How can one small protein match a surface that mixes charged side chains, nonpolar helical patches and the polar backbone of a strand? That is the chemical problem at this site on an IraD/Gp25-like domain-containing protein.

Target sequence: MIGMDRRTGQPLSGLAHLKQSIEDILSTPLGSRRMRPEYGSRLRRMVDLPLTEGWKSAVQAEVAYALGRWEPRIRLQSVKVVAVLGGSVTLLLRGIYQNNDVQLEVQP

The starting minibinder, 89 residues long: MSVKETLKEFKKEFEELAEQYKEEKKKYGEDFDNGANIDLGYFENLGKFLESLDDFLYDNGLEEYIDEVYVNAMPKGRLKLLDKIIEEQ

All structures and shifts in affinity described here come from computation, and none has been checked by experiment. Each round makes a few swaps in the current lead, the best binder so far, and is judged against it.

What does A36F/E44Y do to the starting binder?

Prediction: The pair is expected to enhance affinity, and it becomes the current lead. In binder helix 3, Glu44 rests against target Ala64, whereas Tyr44 also covers Tyr65 and Gly68. A broad ring plausibly suits the space left by the small alanine and glycine. The binder's new loop residue Phe36 only grazes target Gln77, but the two swaps are not tested apart.

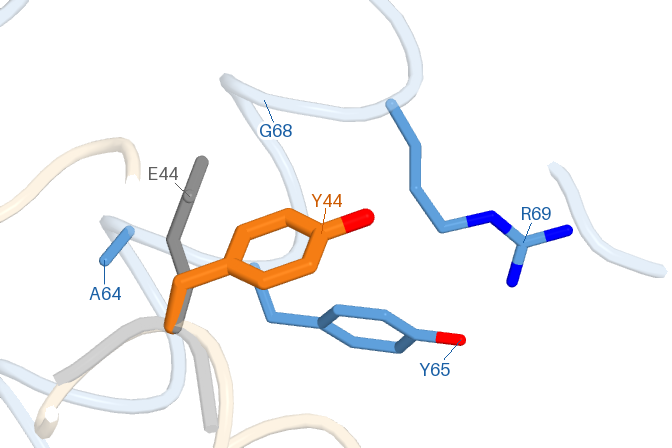
E44Y is shown beside target Ala64, Tyr65, Gly68 and Arg69, with the old side chain gray, the new one orange and target residues blue. Only one of the repeated predictions is pictured each time, with dashes for its possible hydrogen bonds; the text counts only contacts that most of the models share.

How does N37D/I38A/V71T fare?

Prediction: Enhanced affinity is expected, and all three swaps carry forward. Binder Asp37 keeps the backbone hydrogen bond to target Gln77, and Thr71 in helix 4 keeps valine's contacts with target Leu49 and Thr52. Shrinking binder Ile38 gives up broad packing, while nearby Leu40 settles against target Ala64 and Leu76. These contacts do not readily explain the gain.

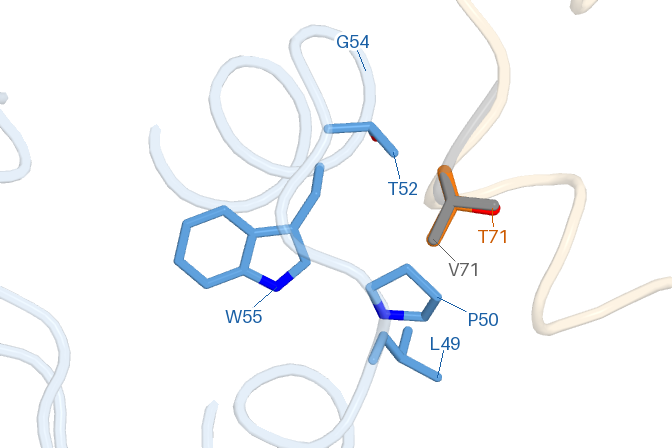
V71T is shown with target Leu49, Pro50, Thr52, Gly54 and Trp55.

What follows from Q20M/G35N?

Prediction: This round is expected to reduce affinity, so the lead stands. Binder position 20, in helix 1, has no lasting target contact either way. In the loop, Asn35 loses glycine's backbone hydrogen bond to target Val79, and the bond to target Gln77 passes from binder Asp37 to Phe36. The rearranged loop may fit the strand less well.

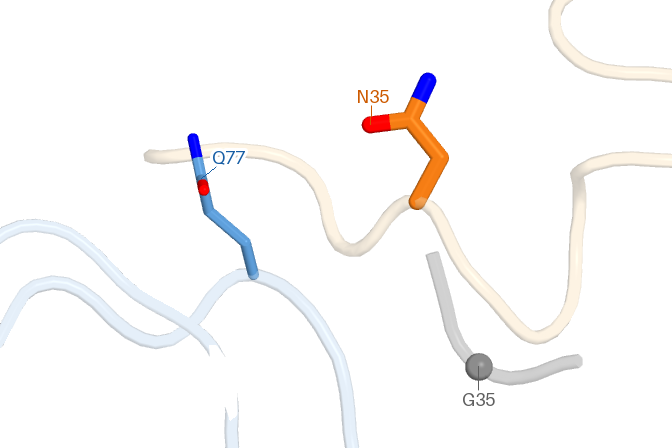
G35N appears near target Gln77, with the old binder overlaid on the new pose.

What about N34R/K48M/D54E?

Prediction: A large reduction in affinity is expected, and the swaps are dropped. In binder helix 3, Glu54 loses aspartate's salt bridges to target Arg42 and Arg45 despite having the same charge, and Met48 leaves target Tyr65. Arg34, in binder helix 2, finds no stable partner. The whole binder shifts and loses backbone bonds to target Lys56, Gln77 and Val79, so no single swap can be blamed.

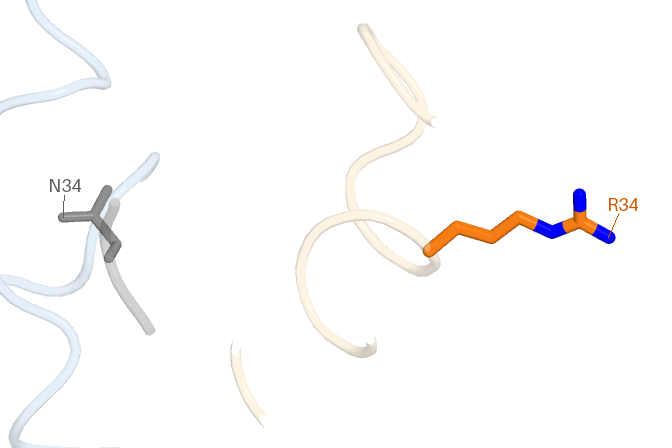
N34R is shown with the old binder overlaid on the new pose and no target residue near enough to draw.

What is the effect of D39S/L40N/R78M?

Prediction: These swaps are expected to enhance affinity, and they join the current lead. In the binder loop, Asp39 merely brushes target Leu76, while Ser39 nestles against it and hydrogen-bonds to its backbone through both main chain and hydroxyl. Binder Asn40 gives up leucine's packing, and Met78 in helix 5 loses arginine's bond to the backbone of target Gly54. Elsewhere, the salt bridge to target Arg45 passes from binder Asp54 to Asp67, and binder Ala73 gains a bond to target Ser57. The benefit may come from this wider resettling.

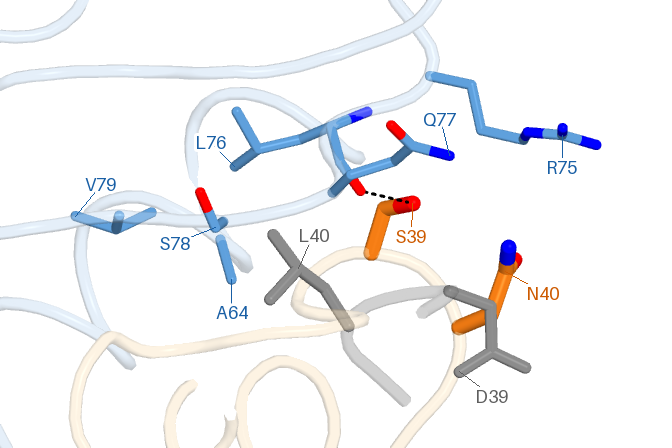
L40N and D39S are shown with target Ala64, Arg75, Leu76, Gln77, Ser78 and Val79.

How does F36T/N40Q/E51N compare with the current lead?

Prediction: Affinity is expected to stay about the same, and the lead is kept. Binder Thr36 and Gln40 both gain hydrogen bonds to target Gln77. In helix 3, binder Asn51 removes a negative charge near target Glu62 and bonds to it and to Arg42. The added bonds may do little more than repay the cost of taking polar groups out of water.

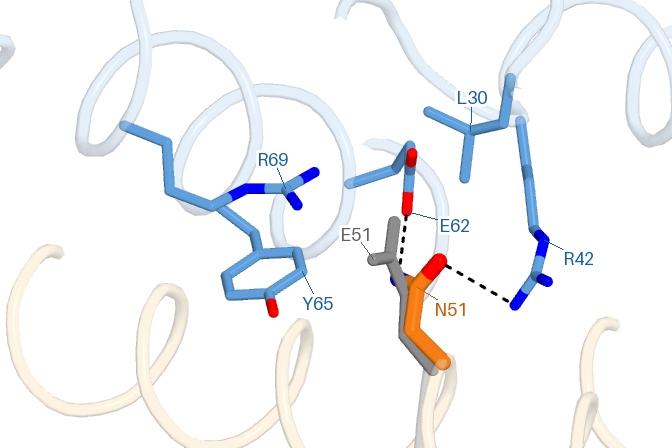
E51N is shown among target Leu30, Arg42, Glu62, Tyr65 and Arg69.

What happens with N34L/A38H/A73I?

Prediction: The trio is expected to reduce affinity sharply and is set aside. Binder Leu34 loses asparagine's backbone bond to target Val79 and its contact with Lys80. Binder His38 lies against target Gly68 instead of Leu76, and the bond from binder Asp37 to target Gln77 disappears. Loop residue Ile73 does pack against target Gly54, Ser57 and Ala58, but this apparently cannot offset the lost hold on the strand.

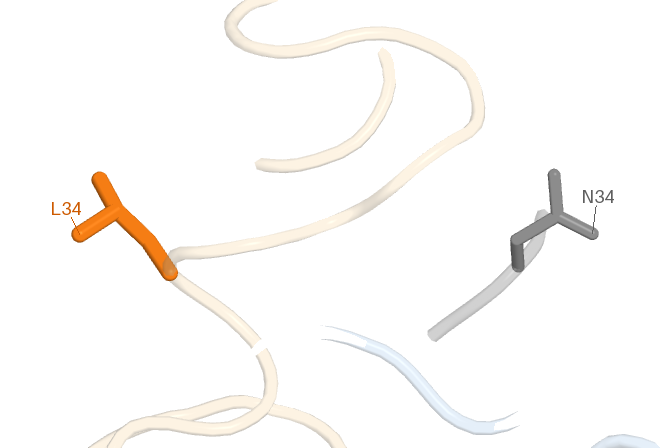
N34L is drawn with the old binder superposed on the new pose and no target residue in range.

Does N34H/F43L/T71I change the picture?

Prediction: Little change in affinity is expected, so the lead remains. Binder His34 preserves the contacts with target Val79 and Lys80, and Leu43 in helix 3 covers target Gln60 and Ala61 as phenylalanine does. Binder Ile71 loses target Pro50 but retains Leu49 and Thr52. Each replacement seems able to do most of the old job.

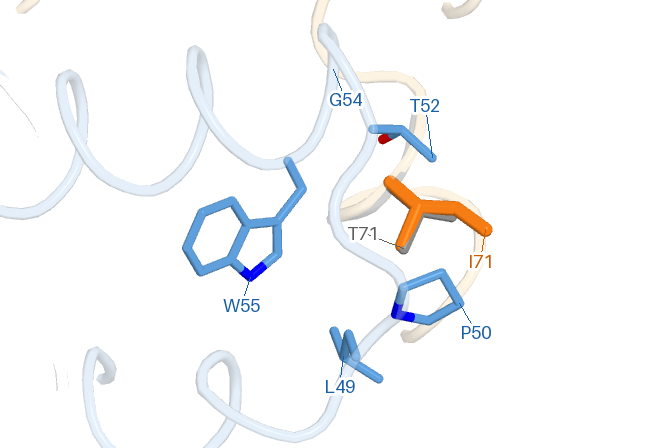
T71I is shown beside target Leu49, Pro50, Thr52, Gly54 and Trp55.

What do the larger side chains of A38Y/D55E/Y70W bring?

Prediction: They are expected to leave affinity roughly level and are not adopted. Binder Tyr38 extends from target Leu76 to Ala64, Leu67 and Gly68, while Trp70 in helix 4 reaches beyond target Met46 to Arg42, Ala58 and Glu62. However, binder Glu55 loses the salt bridge to target Arg42, and binder Asp67 loses its bridge to target Arg45. Added packing and lost charge pairing may cancel.

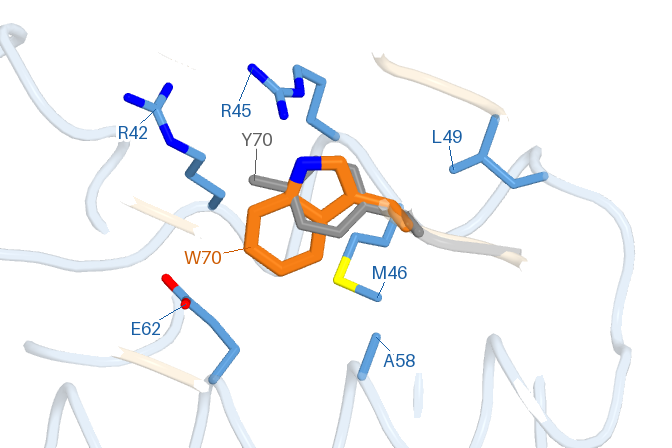
Y70W is shown with target Arg42, Arg45, Met46, Leu49, Ala58 and Glu62.

What if two loop residues trade places in A38S/S39A?

Prediction: No clear shift in affinity is expected, and the lead holds. Binder Ser38 only skims target Leu76, and Ala39 loses all of serine's contacts with it. The contacts do not explain this tolerance, which cautions against crediting Ser39 alone for the earlier gain.

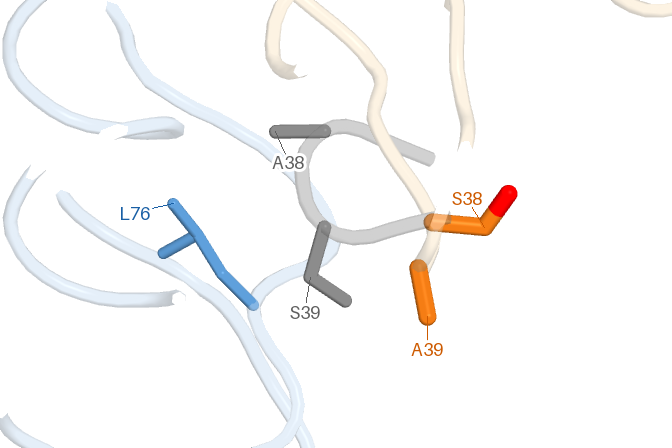
A38S and S39A appear beside target Leu76, with the old binder overlaid on the new pose.

How does the binder respond to N34Q/K48R/I66L?

Prediction: Expected affinity is essentially unchanged, so the swaps are left behind. Binder Gln34 keeps the contacts with target Val79 and Lys80, and binder Arg48 lies against target Tyr65 as lysine does. In helix 4, Leu66 is as marginal to target Arg45 as isoleucine. Similar chemistry here yields similar contacts.

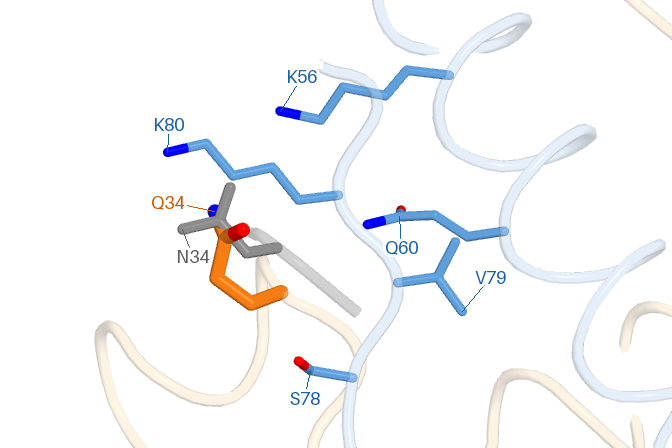
N34Q is shown with target Lys56, Gln60, Ser78, Val79 and Lys80.

Where does G35Q/F36L/Y44F leave the design?

Prediction: It is expected to bind about as well as the current lead, which stays. Binder Gln35 and Leu36 form backbone bonds with target Gln77, and Asp37 moves its bond to target Leu76. The new leucine tucks among target Gln60, Ala64, Leu76, Ser78 and Val79, suggesting a comparable alternative fit for the loop. Binder Phe44 still covers target Tyr65 and Gly68 and adds Arg69, so the hydroxyl at 44 appears dispensable.

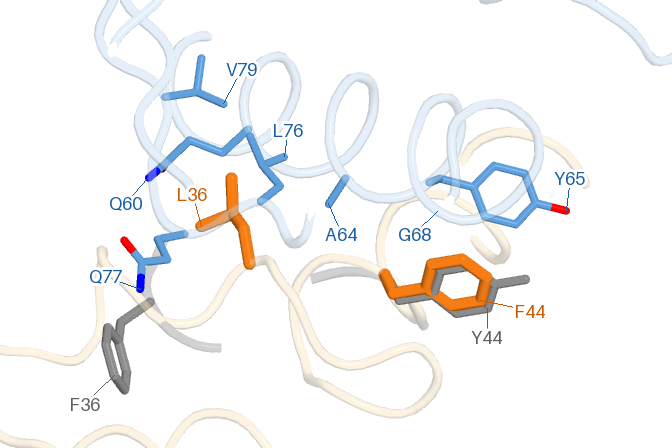
F36L and Y44F are shown with target Gln60, Ala64, Tyr65, Gly68, Leu76, Gln77 and Val79, the old binder overlaid on the new pose.

What comes of F43Y/L50E in helix 3?

Prediction: The pair is expected neither to enhance nor to reduce affinity appreciably, and is not kept. Binder Tyr43 maintains the packing against target Gln60 and Ala61. Binder Glu50 makes only glancing contact with target Ala58, where leucine sits snugly. New packing by binder Tyr70 on target Leu49 and binder Ala73 on target Gly54 may compensate.

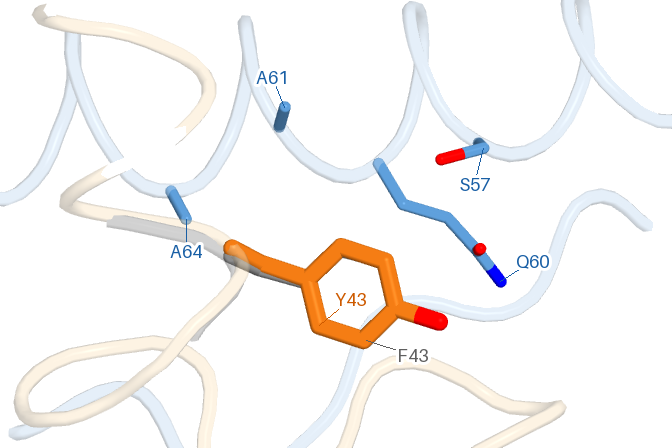
F43Y is shown near target Ser57, Gln60, Ala61 and Ala64.

How does G35S/A38D/T71R perform?

Prediction: Reduced affinity is expected, leaving the lead in place. Binder Ser35 and Asp38 make no lasting target contact, so alanine's packing against target Leu76 is gone, as is the neighboring backbone bond to Gln77. A carboxylate may be poorly suited to that nonpolar spot. Binder Arg71 keeps target Pro50 and Thr52 but loses Leu49, which could also contribute.

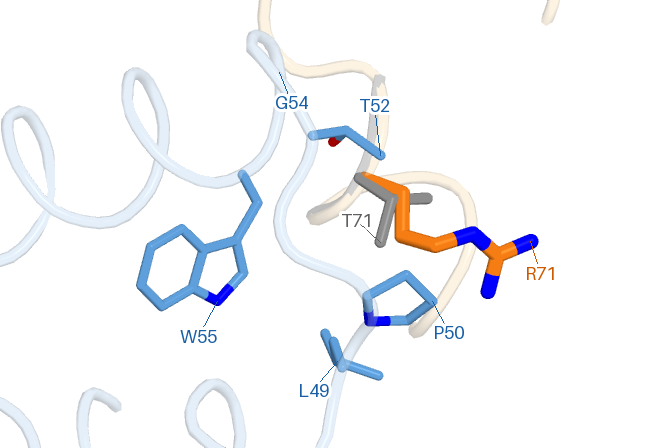
T71R is shown with target Leu49, Pro50, Thr52, Gly54 and Trp55.

What if D33A/K48L/E51L replaces charges with nonpolar groups?

Prediction: This is expected to reduce affinity greatly, and the lead is retained. In binder helix 2, Ala33 loses aspartate's backbone-mediated bonds to target Lys56 and Gln60. Binder Leu48 moves from target Tyr65 to Ala61, and binder Leu51 leaves target Arg42 and Tyr65 for Met46, Ala58, Ala61 and Glu62. The binder shifts, pulling its Phe43 off target Gln60 and Ala61. The leucines may draw helix 3 into a poorer alignment.

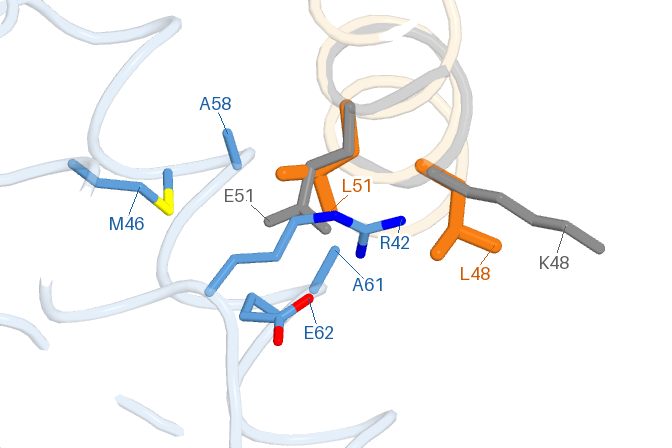
E51L and K48L appear with target Arg42, Met46, Ala58, Ala61 and Glu62, the old binder superposed on the new pose.

What does N34Y/A73Q/M74Q do?

Prediction: The round is expected to reduce affinity and is discarded. Binder Tyr34 loses target Val79 and Lys80 and only brushes Gln77. In the loop after binder helix 4, Gln73 gives up the bond to target Ser57 and the packing against Ala58, while Gln74 lacks methionine's close fit to target Glu53 and Ser57. Two separate patches loosen, and either could account for the decline.

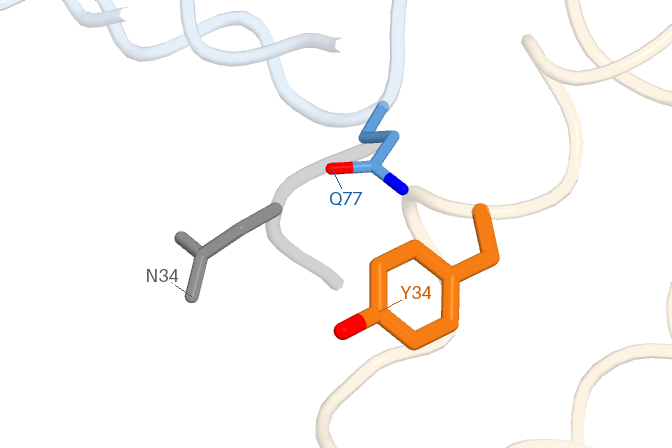
N34Y is shown near target Gln77, with the old binder overlaid on the new pose.

Which design comes out best overall? It is the lead from the fifth round, carrying A36F/N37D/I38A/D39S/L40N/E44Y/V71T/R78M. Together these swaps are expected to enhance affinity greatly over the start, and the interface is modelled with confidence.

Its sequence: MSVKETLKEFKKEFEELAEQYKEEKKKYGEDFDNGFDASNGYFYNLGKFLESLDDFLYDNGLEEYIDEVYTNAMPKGMLKLLDKIIEEQ

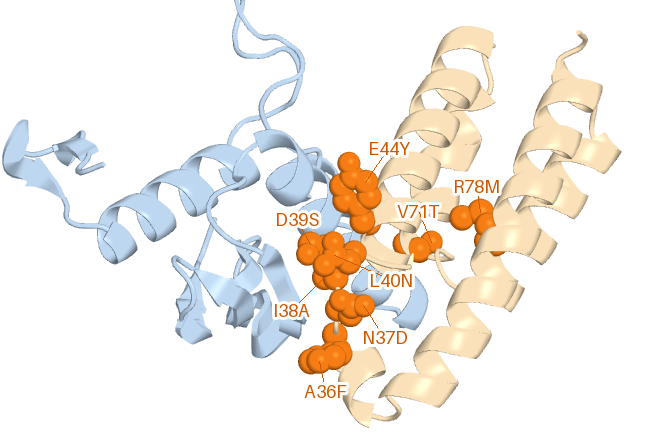
The whole final complex is shown with the target pale blue, the binder pale orange and side chains that differ from the start as orange spheres.

What, then, does this target want from a binder? Because swaps come in groups, preferences at single positions are inferences. The predictions favor backbone pairing between binder residues 34 to 39 and the target strand at Leu76, Gln77 and Val79, with some freedom in which residues supply it. Asn, His or Gln at binder position 34 preserves the Val79 bond, and Ala or Tyr at 38 packs against Leu76.

On binder helix 3, the predictions favor Phe, Leu or Tyr at 43 over target Gln60 and Ala61, an aromatic ring at 44 over target Tyr65 and Gly68, Lys or Arg at 48, and a polar residue at 51. Binder aspartates at 54, 55 and 67 complement target Arg42 and Arg45. Thr or Ile at binder position 71 fits by target Leu49, and binder Ala73 and Met74 cover the area around target Ser57.

The swaps to avoid are those accompanying predicted losses, chiefly Arg, Leu or Tyr at binder position 34, Asn or Ser at 35, Asp or His at 38, nonpolar replacements at 48 and 51, and larger residues at 73. Extra contacts alone do not reliably enhance predicted affinity, and the favored designs hold the target's strand, helical face and arginines at the same time.